Antibody Fv substitutions against the ribonuclease VapC

The target was VapC, a ribonuclease from the Thermococcaceae, and the sequence used may represent one domain of it. The site was a charged and polar loop together with the helices around it.

Target sequence: MGGVAVVDTNVLLYSVNRSSERYEEARDIINSLDRIVLPTIVVYEFVWNLAVAGASPQEAERTLSKILLNERVALADDRGYLLSAFELFGNLGLKHYNDSVILAIAKEVGTLASYDKKLRNRARKVGIKTIPEVLE

Starting antibody Fv: VH: QVQLVESGGGLVKPGGSLRLSCVSSGFTFSKYIMSWVRQAPGGGLEWVANIYRDGNDVYYVDSVKGRFTSSRDNTKNSLFLQLNSLRAEDTGIYYCTRFRGGFDNWGQGTLVTVSS VL: DVVLTQSPLSLPVILGQPASISCRSSQSSSKKLGFGNLNWFQQRPGQSPRRLIYKISNRDSGVPERFSGSGSGTDFTLEISRVEAEDVGIYYCMQIGLYTETFGQGTKVEIK

Modelled complex:
């Protein structure tokens, strides 16, 4: 029942990876949202991770198409957040830039779905709600 | 206790049809992908179909595409496989399975025999 | 398409002795992401298959400790440390694909 969240790459990956122990929970998260905000950087990371896992181009295309055809999915244009992401670095080095862009978008949306413990901690420090609320 | 009980197998001539059913209990049916796996006489296991949680996404082994259709009724904890245009090579035991990181629970199977 | 090749296809064993079954996949399994995880199944004569191992090396509930799975990449092994009479049957490996599953051909284990 509801809500809007930025969905991180790992949630998206678990939501298609039937081998994962997190598959069912990730599917529950995706199905519970009224609107799924996908930064385009997440889409690129998603496809890269499918490639690393050995997916064929045809399998990757089929998988991405099903995600993008979901009417609740909205692609977020990252261009407006390229510079503002630098405000979210804190003490971190430049290698955290991609995560900072995700956080910049999530700050505007209010909620981040992610299994990345560090990213979730960063999100909460700047007032972004995280789901699942607790990691097991 | 997860339980899966198949039914609907039988003897049918080539070109005929059968409808297999599987009734489940002991778990939240709507949470899981459900699957069909078959085994030819004296042969190995072959995955046949996966039906995703909402019933809208179904994937089939190539040899049955266009002939077999899987469906589910989450309110009745029931899984179905419609077998059309049956061929002799479709003969075998058909198992209902729950998918949870693989086929973690299996029914007893129902025998489908396609013979003239 | 994924191809799983089991070796041997027939395995005569002696009670109390170890036994080993190989499974080779054309597609690598990724532990880090959990893609392509390998399962092992046992089918005793006249019974439905039963899962023994998931995620390459994890025993399913109720599976005796004498069964162990190992491997990485494309090469996987099921070991029975001391064969018992009840271990007679056919053993299958299976790899989880993105949408589909592939079984090996099976290995028939029987007492010499």
């Amino acid at each position: 029942m509801g809500g809007v969240a930025v969905v991180d790459t790992n949630v998206l990956l678990y939501s298609v990876n039937r081998s994962s122990e997190r598959y069912e929970e990730a599917r529950d998260i995706i199905n519970s949202l009224d609107r799924i905000v996908l930064p385009t950087i997440v889409v690129y990371e998603f496809v890269w991770n499918l490639a690393v896992a050995g997916a064929s181009p045809q399998e990757a295309e089929r998988t991405l198409s099903k995600i993008l055809l979901n009417e609740r999915v909205a692609l977020a244009d990252d261009r407006g957040y390229l510079l503002s992401a630098f405000e979210l670095f804190g003490n971190l080095g430049l290698k955290h830039y991609n995560d900072s862009v995700i956080l910049a978008i999530a700050k505007e949306v209010g909620t981040l779905a992610s299994y990345d413990k560090k990213l979730r901690n960063r999100a909460r420090k700047v007032g972004i709600k995280t789901i699942p609320e607790v990691l097991e | 206790q997860v339980q899966l009980v198949e039914s609907g197998g039988g003897l049918v001539k080539p070109g005929g049809s059968l409808r297999l059913s599987c009734v489940s209990s002991g778990f939240t049916f709507s949470k899981y992908i459900m699957s069909w796996v078959r085994q030819a006489p004296g042969g190995g296991l072959e995955w046949v179909a996966n039906i995703y949680r909402d019933g809208n996404d179904v994937y089939y082994v190539d040899s049955v595409k266009g002939r077999f259709t899987s469906s589910r009724d989450n309110t009745k904890n029931s899984l179905f496989l419609q077998l059309n245009s049956l061929r002799a090579e479709d003969t075998g035991i058909y198992y209902c399975t729950r998918f949870r990181g693989g086929f973690d629970n299996w029914g007893q199977g129902t025998l489908v025999t396609v013979s003239s | 398409d994924v191809v799983l090749t089991q070796s041997p296809l027939s395995l005569p064993v002696i009670l109390g002795q170890p036994a080993s079954i190989s499974c080779r996949s054309s597609q690598s399994s990724s532990k880090k992401l959990g893609f392509g995880n390998l399962n092992w199944f046992q089918q005793r004569p006249g019974q439905s298959p039963r899962r023994l191992i998931y995620k390459i090396s994890n025993r399913d509930s109720g599976v005796p400790e004498r069964f162990s799975g190992s491997g990485s990449g494309t090469d996987f092994t099921l070991e029975i440390s001391r064969v018992e009479a009840e271990d007679v049957g056919i053993y299958y490996c299976m790899q989880i694909g993105l949408y589909t599953e592939t079984f090996g051909q099976g290995t028939k284990v029987e007492i010499k």

Residues were numbered sequentially along each chain rather than by an antibody convention. All structures came from models, and all binding effects were predicted from them rather than measured.

In the starting model, both antibody chains converged on target Arg18 in the loop. The heavy chain also reached target Glu24, Asp28 and Lys66, while the light chain covered the rest of the loop, a patch around Ala53, and the helix bearing Arg62 and Thr63. Each step was built on and compared with the template, meaning the best design up to that point.

Step 1 introduced light-chain p.Tyr99Asp in CDR-L3 and was strongly disfavored by the calculation. The tyrosine had rested against target Arg62 and hydrogen-bonded to both the side chain and backbone of Thr63. Aspartate might have seemed a suitable partner for the arginine, but it was much shorter and had no ring. The variant could not be placed reliably, so its contacts were unknown.

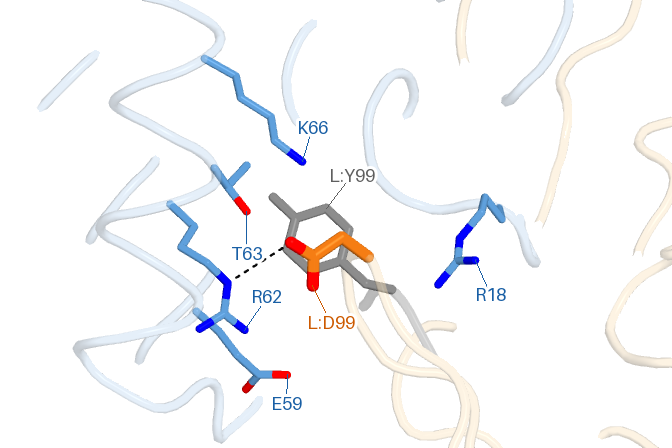
Light-chain p.Tyr99Asp, with the old side chain in gray, the new one in orange, and target residues including Arg62 and Thr63 in blue. These views use one predicted model apiece and draw its polar contacts as dashes; the description keeps to bonds found in a majority of the models.

Step 2 tried light-chain p.Tyr99Lys, which the calculation also disfavored by a wide margin. No dependable binding geometry emerged. Lysine had more reach than aspartate, but it probably replaced the ring poorly and would have brought positive charge toward target Arg62 and Lys66.

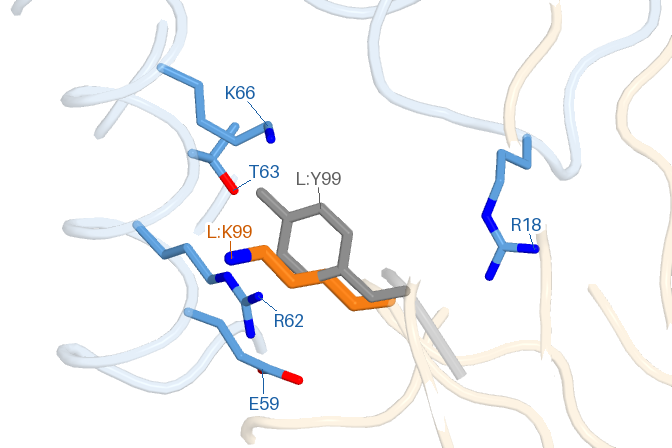
Light-chain p.Tyr99Lys overlaid on the template's pose, with target Arg62, Thr63 and Lys66.

In step 3, light-chain p.Tyr99Phe was heavily disfavored, and the placement of the antibody was again uncertain. Phenylalanine kept the ring and lacked only the hydroxyl, which suggested that hydrogen bonding to target Thr63 mattered. Taken together, the variants at this position implied a need for a polar tip held out on an aromatic ring. The starting design remained the template.

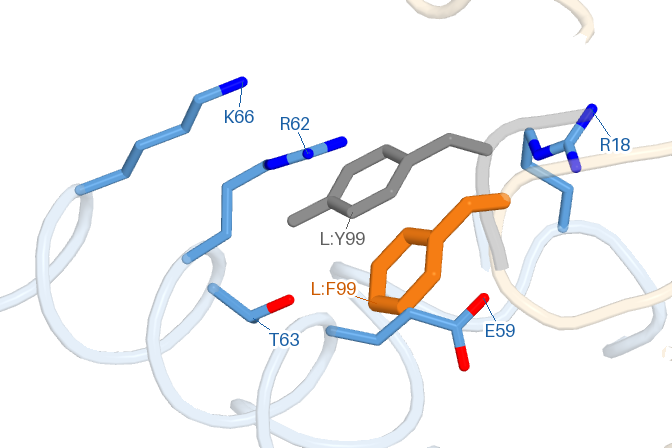
Light-chain p.Tyr99Phe beside target Arg62 and Thr63.

Step 4 combined light-chain p.Leu33Asn in CDR-L1 with light-chain p.Glu101Asp in CDR-L3, and the calculation favored the pair. Asn33 kept the backbone hydrogen bond to target Asn17 but gave up the leucine's packing against Asn49 and Ala53. The shorter Asp101 preserved the salt bridge to target Arg18. Nearby, the backbone of light-chain Thr100 gained a hydrogen bond to Arg18, while light-chain Tyr99 lost its bond to the backbone of target Thr63. CDR-L3 may have fitted the arginine more closely, although neither substitution was tested alone. Both entered the template.

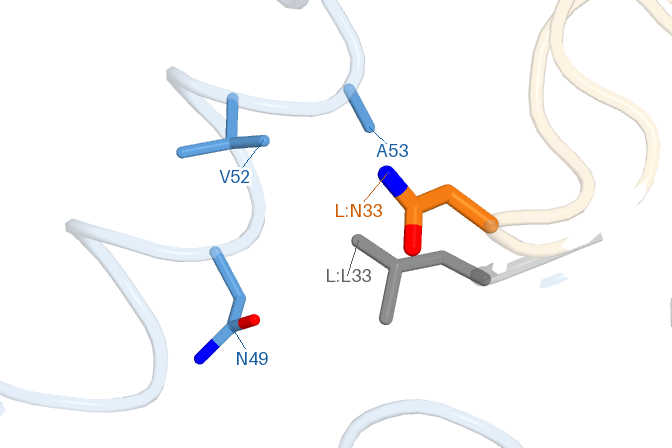
Light-chain p.Leu33Asn with target Asn49, Val52 and Ala53.

Step 5 paired light-chain p.Gly97Pro and p.Leu98Arg in CDR-L3 and was sharply disfavored. Both original residues had hydrogen-bonded to target Arg18 through their backbones, and the leucine had also lain against Glu59. The variant gave no trustworthy arrangement, so there was no evidence that the new arginine paired with that glutamate. Proline may have ruled out a backbone shape available to glycine, but its effect could not be separated from that of its neighbor.

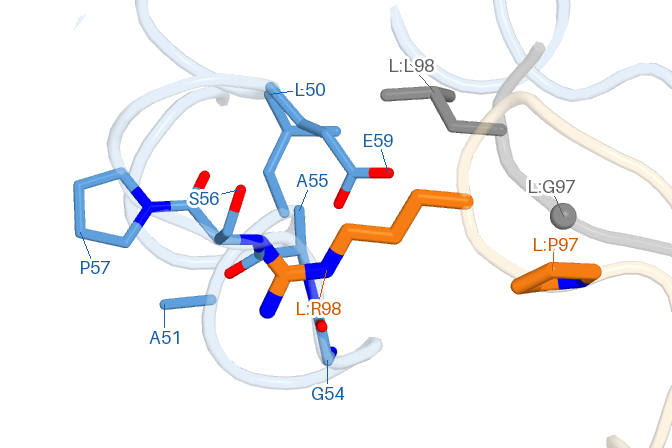
Light-chain p.Gly97Pro and p.Leu98Arg overlaid on the template's pose, with target residues including Ala55, Pro57 and Glu59.

Step 6 made heavy-chain p.Ile33Lys in CDR-H1 and light-chain p.Tyr54His in the framework, a combination the calculation strongly disfavored. The isoleucine had packed against target Arg18 and Tyr23, whereas the tyrosine had only grazed target Glu21. The new complex was too uncertain to interpret. One plausible cost was the exchange of a nonpolar surface for a positive charge beside Arg18.

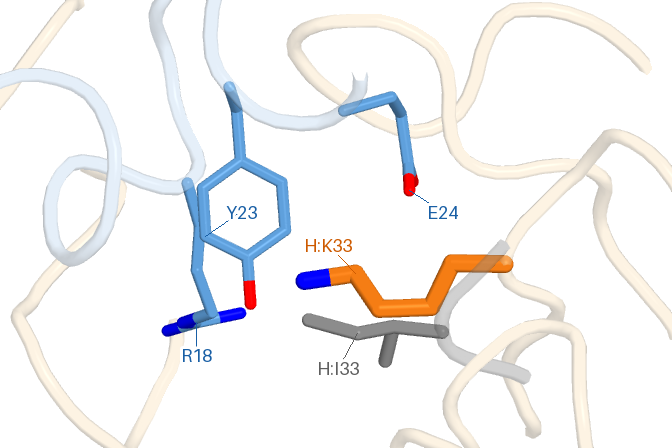
Heavy-chain p.Ile33Lys with target Arg18, Tyr23 and Glu24.

In step 7, heavy-chain p.Ile33Tyr with light-chain p.Gly34Asn in CDR-L1 was disfavored by a large margin. The template had the isoleucine against target Arg18 and Tyr23 and the glycine backbone bonded to target Ser19, but the variant found no convincing position. Both replacements were larger, so crowding at either place was a possible cause.

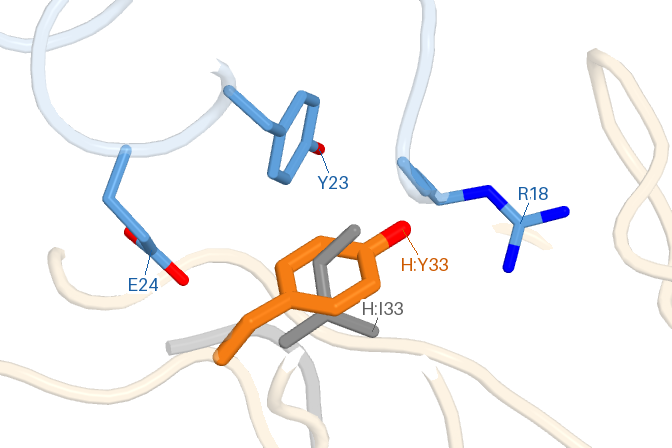
Heavy-chain p.Ile33Tyr beside target Arg18, Tyr23 and Glu24.

Step 8 joined heavy-chain p.Asn50Trp in CDR-H2 to light-chain p.Asn33Thr, and the calculation disfavored it. Tryptophan packed against target Arg18, which the asparagine had scarcely reached, and threonine retained the backbone bond to target Asn17. However, heavy-chain Tyr52 moved its packing from Arg18 to target Arg27, and heavy-chain Lys31 and Tyr32 lost theirs against target Glu24. The bulky ring may have displaced its neighbors, at a cost that a new salt bridge from heavy-chain Asp57 to Arg27 did not repay.

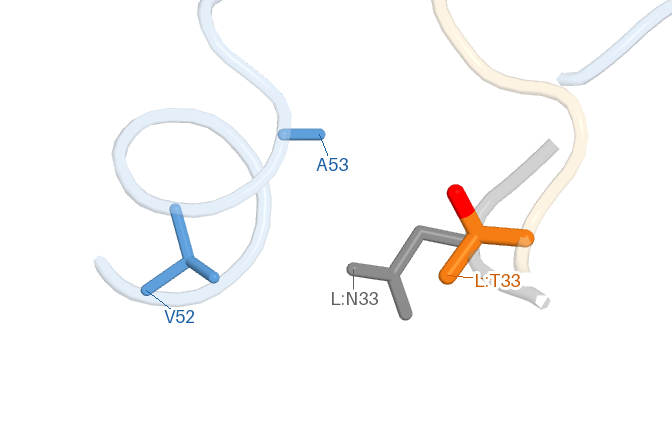
Light-chain p.Asn33Thr with target Val52 and Ala53.

Step 9 introduced light-chain p.Gly36Asn in CDR-L1, which was favored by the calculation. Glycine had made only marginal contact with target Ser19. Asparagine bonded to Ser19 through its backbone and used its side chain to hydrogen-bond to the backbone of target Ala53, while light-chain Leu98 lost its packing against target Glu59. As the only substitution, it accounted for the gain, probably because a small amide could reach an available polar group on the target backbone. It was carried forward.

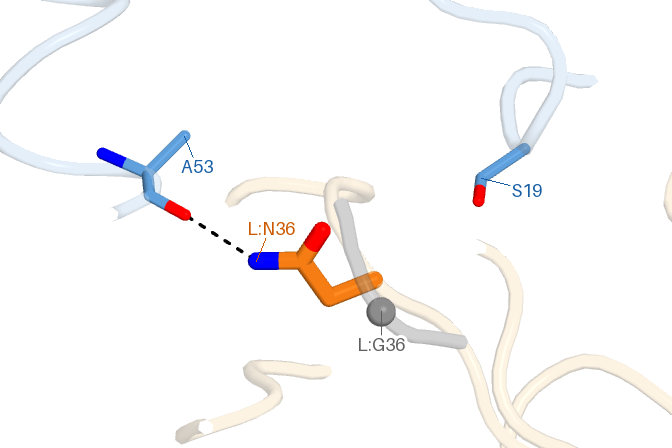
Light-chain p.Gly36Asn with target Ser19 and Ala53.

Step 10 combined heavy-chain p.Asp57Gly in CDR-H2 with light-chain p.Gly34Leu and was heavily disfavored. Removing the aspartate eliminated its salt bridge to target Lys66. The light-chain glycine's backbone bond, directed to target Asn17 in this template, gave way to leucine packing against Ala53. Light-chain Phe35 also lost contact with target Leu13, and light-chain Asn36 lost its bond to target Ser19. Gains elsewhere, including a salt bridge from heavy-chain Lys31 to target Asp28, apparently did not compensate. Either substitution could have been responsible.

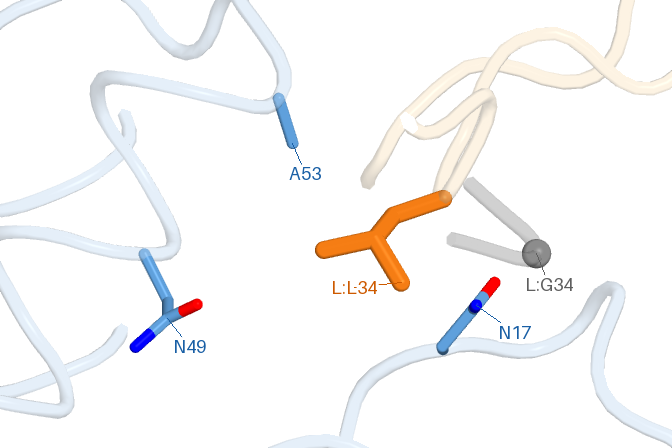
Light-chain p.Gly34Leu with target Asn17, Asn49 and Ala53.

Step 11 made heavy-chain p.Asn50Asp together with light-chain p.Asn37Met in CDR-L1, and the calculation favored the result. Aspartate turned a glancing contact with target Arg18 into a salt bridge with almost no change in size. Methionine kept the backbone bond and packing that asparagine had made with target Ser19. Heavy-chain Arg53 gained packing against target Arg27, and light-chain Asn33 bonded to the backbone of target Asn49, although the backbones of light-chain Asn36 and Leu98 lost their bonds to Ser19 and Arg18, respectively. The added charge pair was the most evident explanation, but it was not isolated. Both substitutions joined the template.

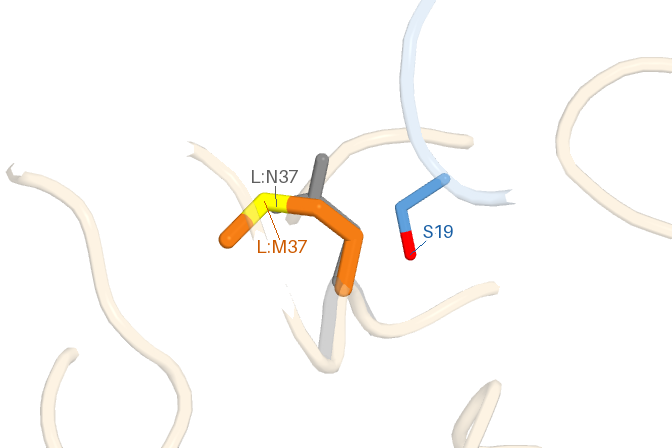
Light-chain p.Asn37Met beside target Ser19.

In step 12, heavy-chain p.Arg53Tyr in CDR-H2 with light-chain p.Tyr54His was strongly disfavored. The arginine had formed a salt bridge with target Asp28 and a hydrogen bond to the Glu24 backbone. Tyrosine instead packed and hydrogen-bonded with target Tyr23 and Arg27, but offered no charge to the acidic surface. Histidine only brushed target Glu21, to which light-chain Tyr54 had by then been hydrogen-bonded. Heavy-chain Tyr52 also lost its hold on target Arg18. The new aromatic contacts seemed a poor trade for these losses.

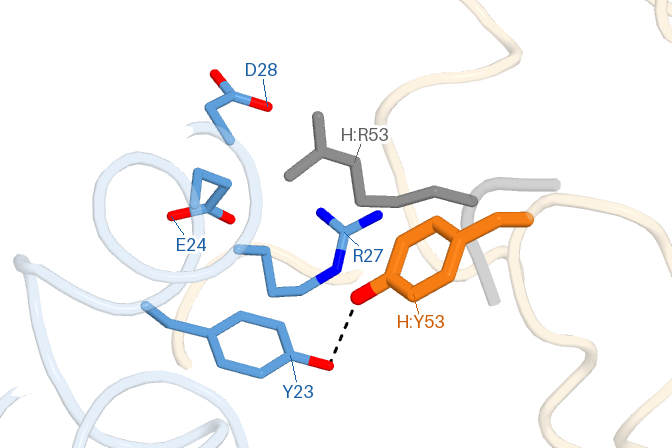
Heavy-chain p.Arg53Tyr with target Tyr23, Glu24, Arg27 and Asp28.

Step 13 tried light-chain p.Lys31Arg in CDR-L1, and the calculation disfavored it sharply. Neither residue touched the target consistently, so local contacts did not explain the result. Farther away, heavy-chain Tyr32 lost contact with target Glu24 and heavy-chain Tyr52 with target Arg18, while light-chain Leu98 gained contacts with target Val16 and Arg18. This suggested a shift in how the whole Fv sat.

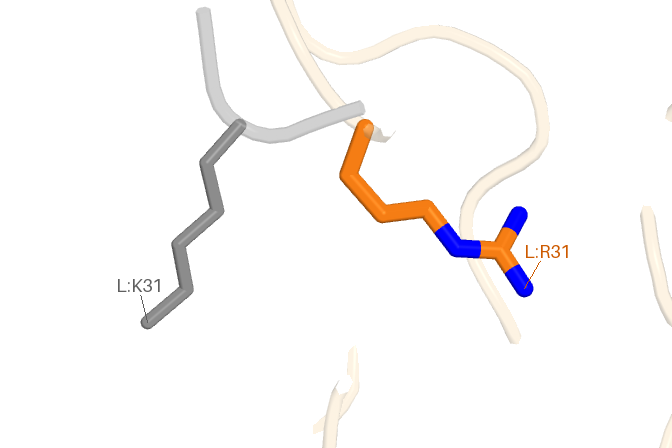
Light-chain p.Lys31Arg, with no target residue near enough to be drawn.

Step 14 paired heavy-chain p.Asp50Pro and p.Arg53Lys and was disfavored by a wide margin. Proline gave up the salt bridge to target Arg18 and made no lasting contact in its place. Lysine formed salt bridges with target Glu24 and Asp28, but lacked the arginine's bond to the Glu24 backbone and its packing against Arg27. Heavy-chain Ile33 also lost its packing against Arg18, and heavy-chain Tyr52 its hydrogen bond to it. A disrupted pocket around that arginine was a likely cause, though the share of each substitution was unknown.

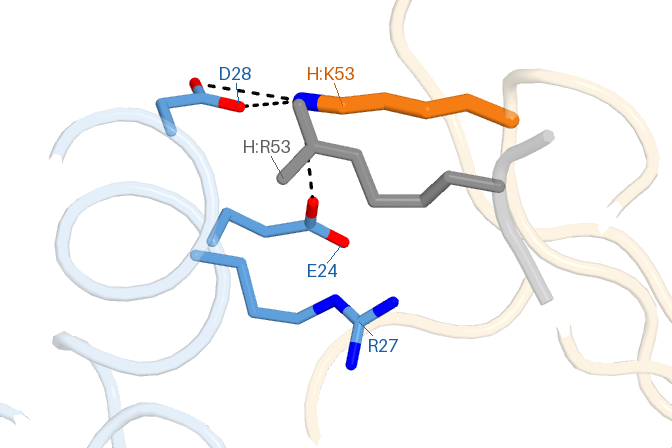
Heavy-chain p.Arg53Lys with target Glu24, Arg27 and Asp28.

Step 15 introduced light-chain p.Ile96Asp in CDR-L3, which the calculation heavily disfavored. Isoleucine had packed against target Arg18 and Ser19. Aspartate stayed against Ser19 and added a hydrogen bond to it, but neither packed nor paired with Arg18. The bond from heavy-chain Tyr52 to Arg18 disappeared, as did contacts from heavy-chain Tyr32 and Arg53 to target Glu24. With acidic partners already present, Arg18 appeared to need a nonpolar wall here.

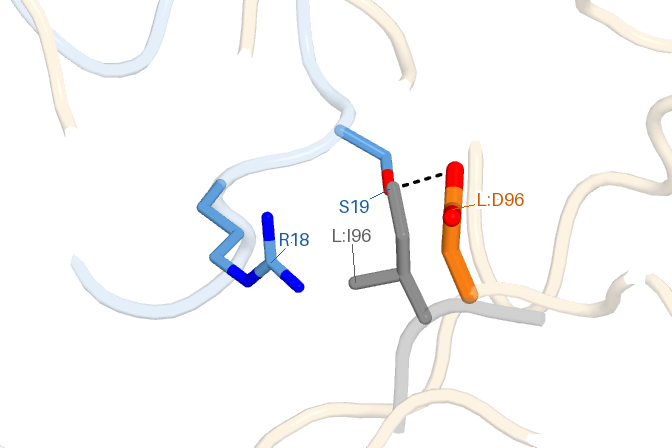
Light-chain p.Ile96Asp with target Arg18 and Ser19.

In step 16, heavy-chain p.Tyr32Asp in CDR-H1 was strongly disfavored by the calculation. A ring that had lain against target Glu24 became a negative charge close to it, which probably caused repulsion. Heavy-chain Arg53 gained a salt bridge to Glu24, but heavy-chain Ile33 and Tyr52 lost their contacts with target Arg18. The template was left unchanged.

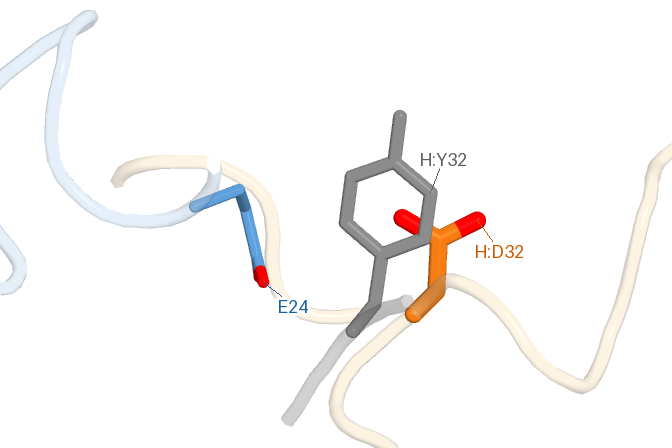
Heavy-chain p.Tyr32Asp beside target Glu24.

The best design overall was the template from step 11, carrying heavy-chain p.Asn50Asp and light-chain p.Leu33Asn, p.Gly36Asn, p.Asn37Met and p.Glu101Asp. The calculation strongly favored it over the start, and its interface was predicted with confidence.

Final antibody Fv: VH: QVQLVESGGGLVKPGGSLRLSCVSSGFTFSKYIMSWVRQAPGGGLEWVADIYRDGNDVYYVDSVKGRFTSSRDNTKNSLFLQLNSLRAEDTGIYYCTRFRGGFDNWGQGTLVTVSS VL: DVVLTQSPLSLPVILGQPASISCRSSQSSSKKNGFNMLNWFQQRPGQSPRRLIYKISNRDSGVPERFSGSGSGTDFTLEISRVEAEDVGIYYCMQIGLYTDTFGQGTKVEIK

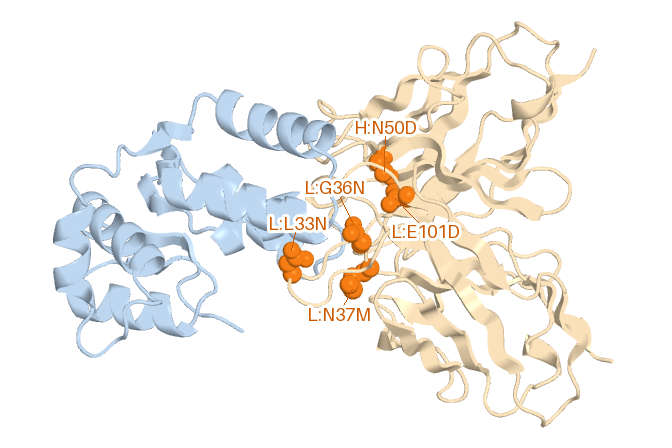
The whole final complex, with the target in pale blue, the antibody in pale orange, and side chains that differ from the start as orange spheres.

The predictions favored a binder that enclosed target Arg18 with several kinds of chemistry. Short acids at heavy-chain Asp50 and light-chain Asp101 met its charge. Heavy-chain Ile33 and Phe99 and light-chain Ile96 supplied nonpolar walls, while heavy-chain Tyr52 and the backbones of light-chain Gly97 and Thr100 supplied hydrogen bonds. Loss of contact between Tyr52 and Arg18 recurred among disfavored variants.

Around that center, the favored light chain kept Tyr99, with both ring and hydroxyl, at target Arg62 and Thr63. It set Phe35 against the nonpolar patch around target Leu50, used the small amides Asn33 and Asn36 to reach the target backbone, and met target Glu21 with Tyr54 and Lys55. The favored heavy chain placed aromatic Tyr32 against target Glu24, basic Arg53 against target Asp28, and acidic Asp57 against target Lys66.

The predictions argued against replacing light-chain Tyr99, putting an acid at heavy-chain position 32 or light-chain position 96, and assuming that a conservative change outside the contacts, such as light-chain p.Lys31Arg, was harmless. On the weaker evidence of paired substitutions, they also favored keeping light-chain Gly34 and Gly97 and avoiding extra bulk, proline or positive charge around target Arg18.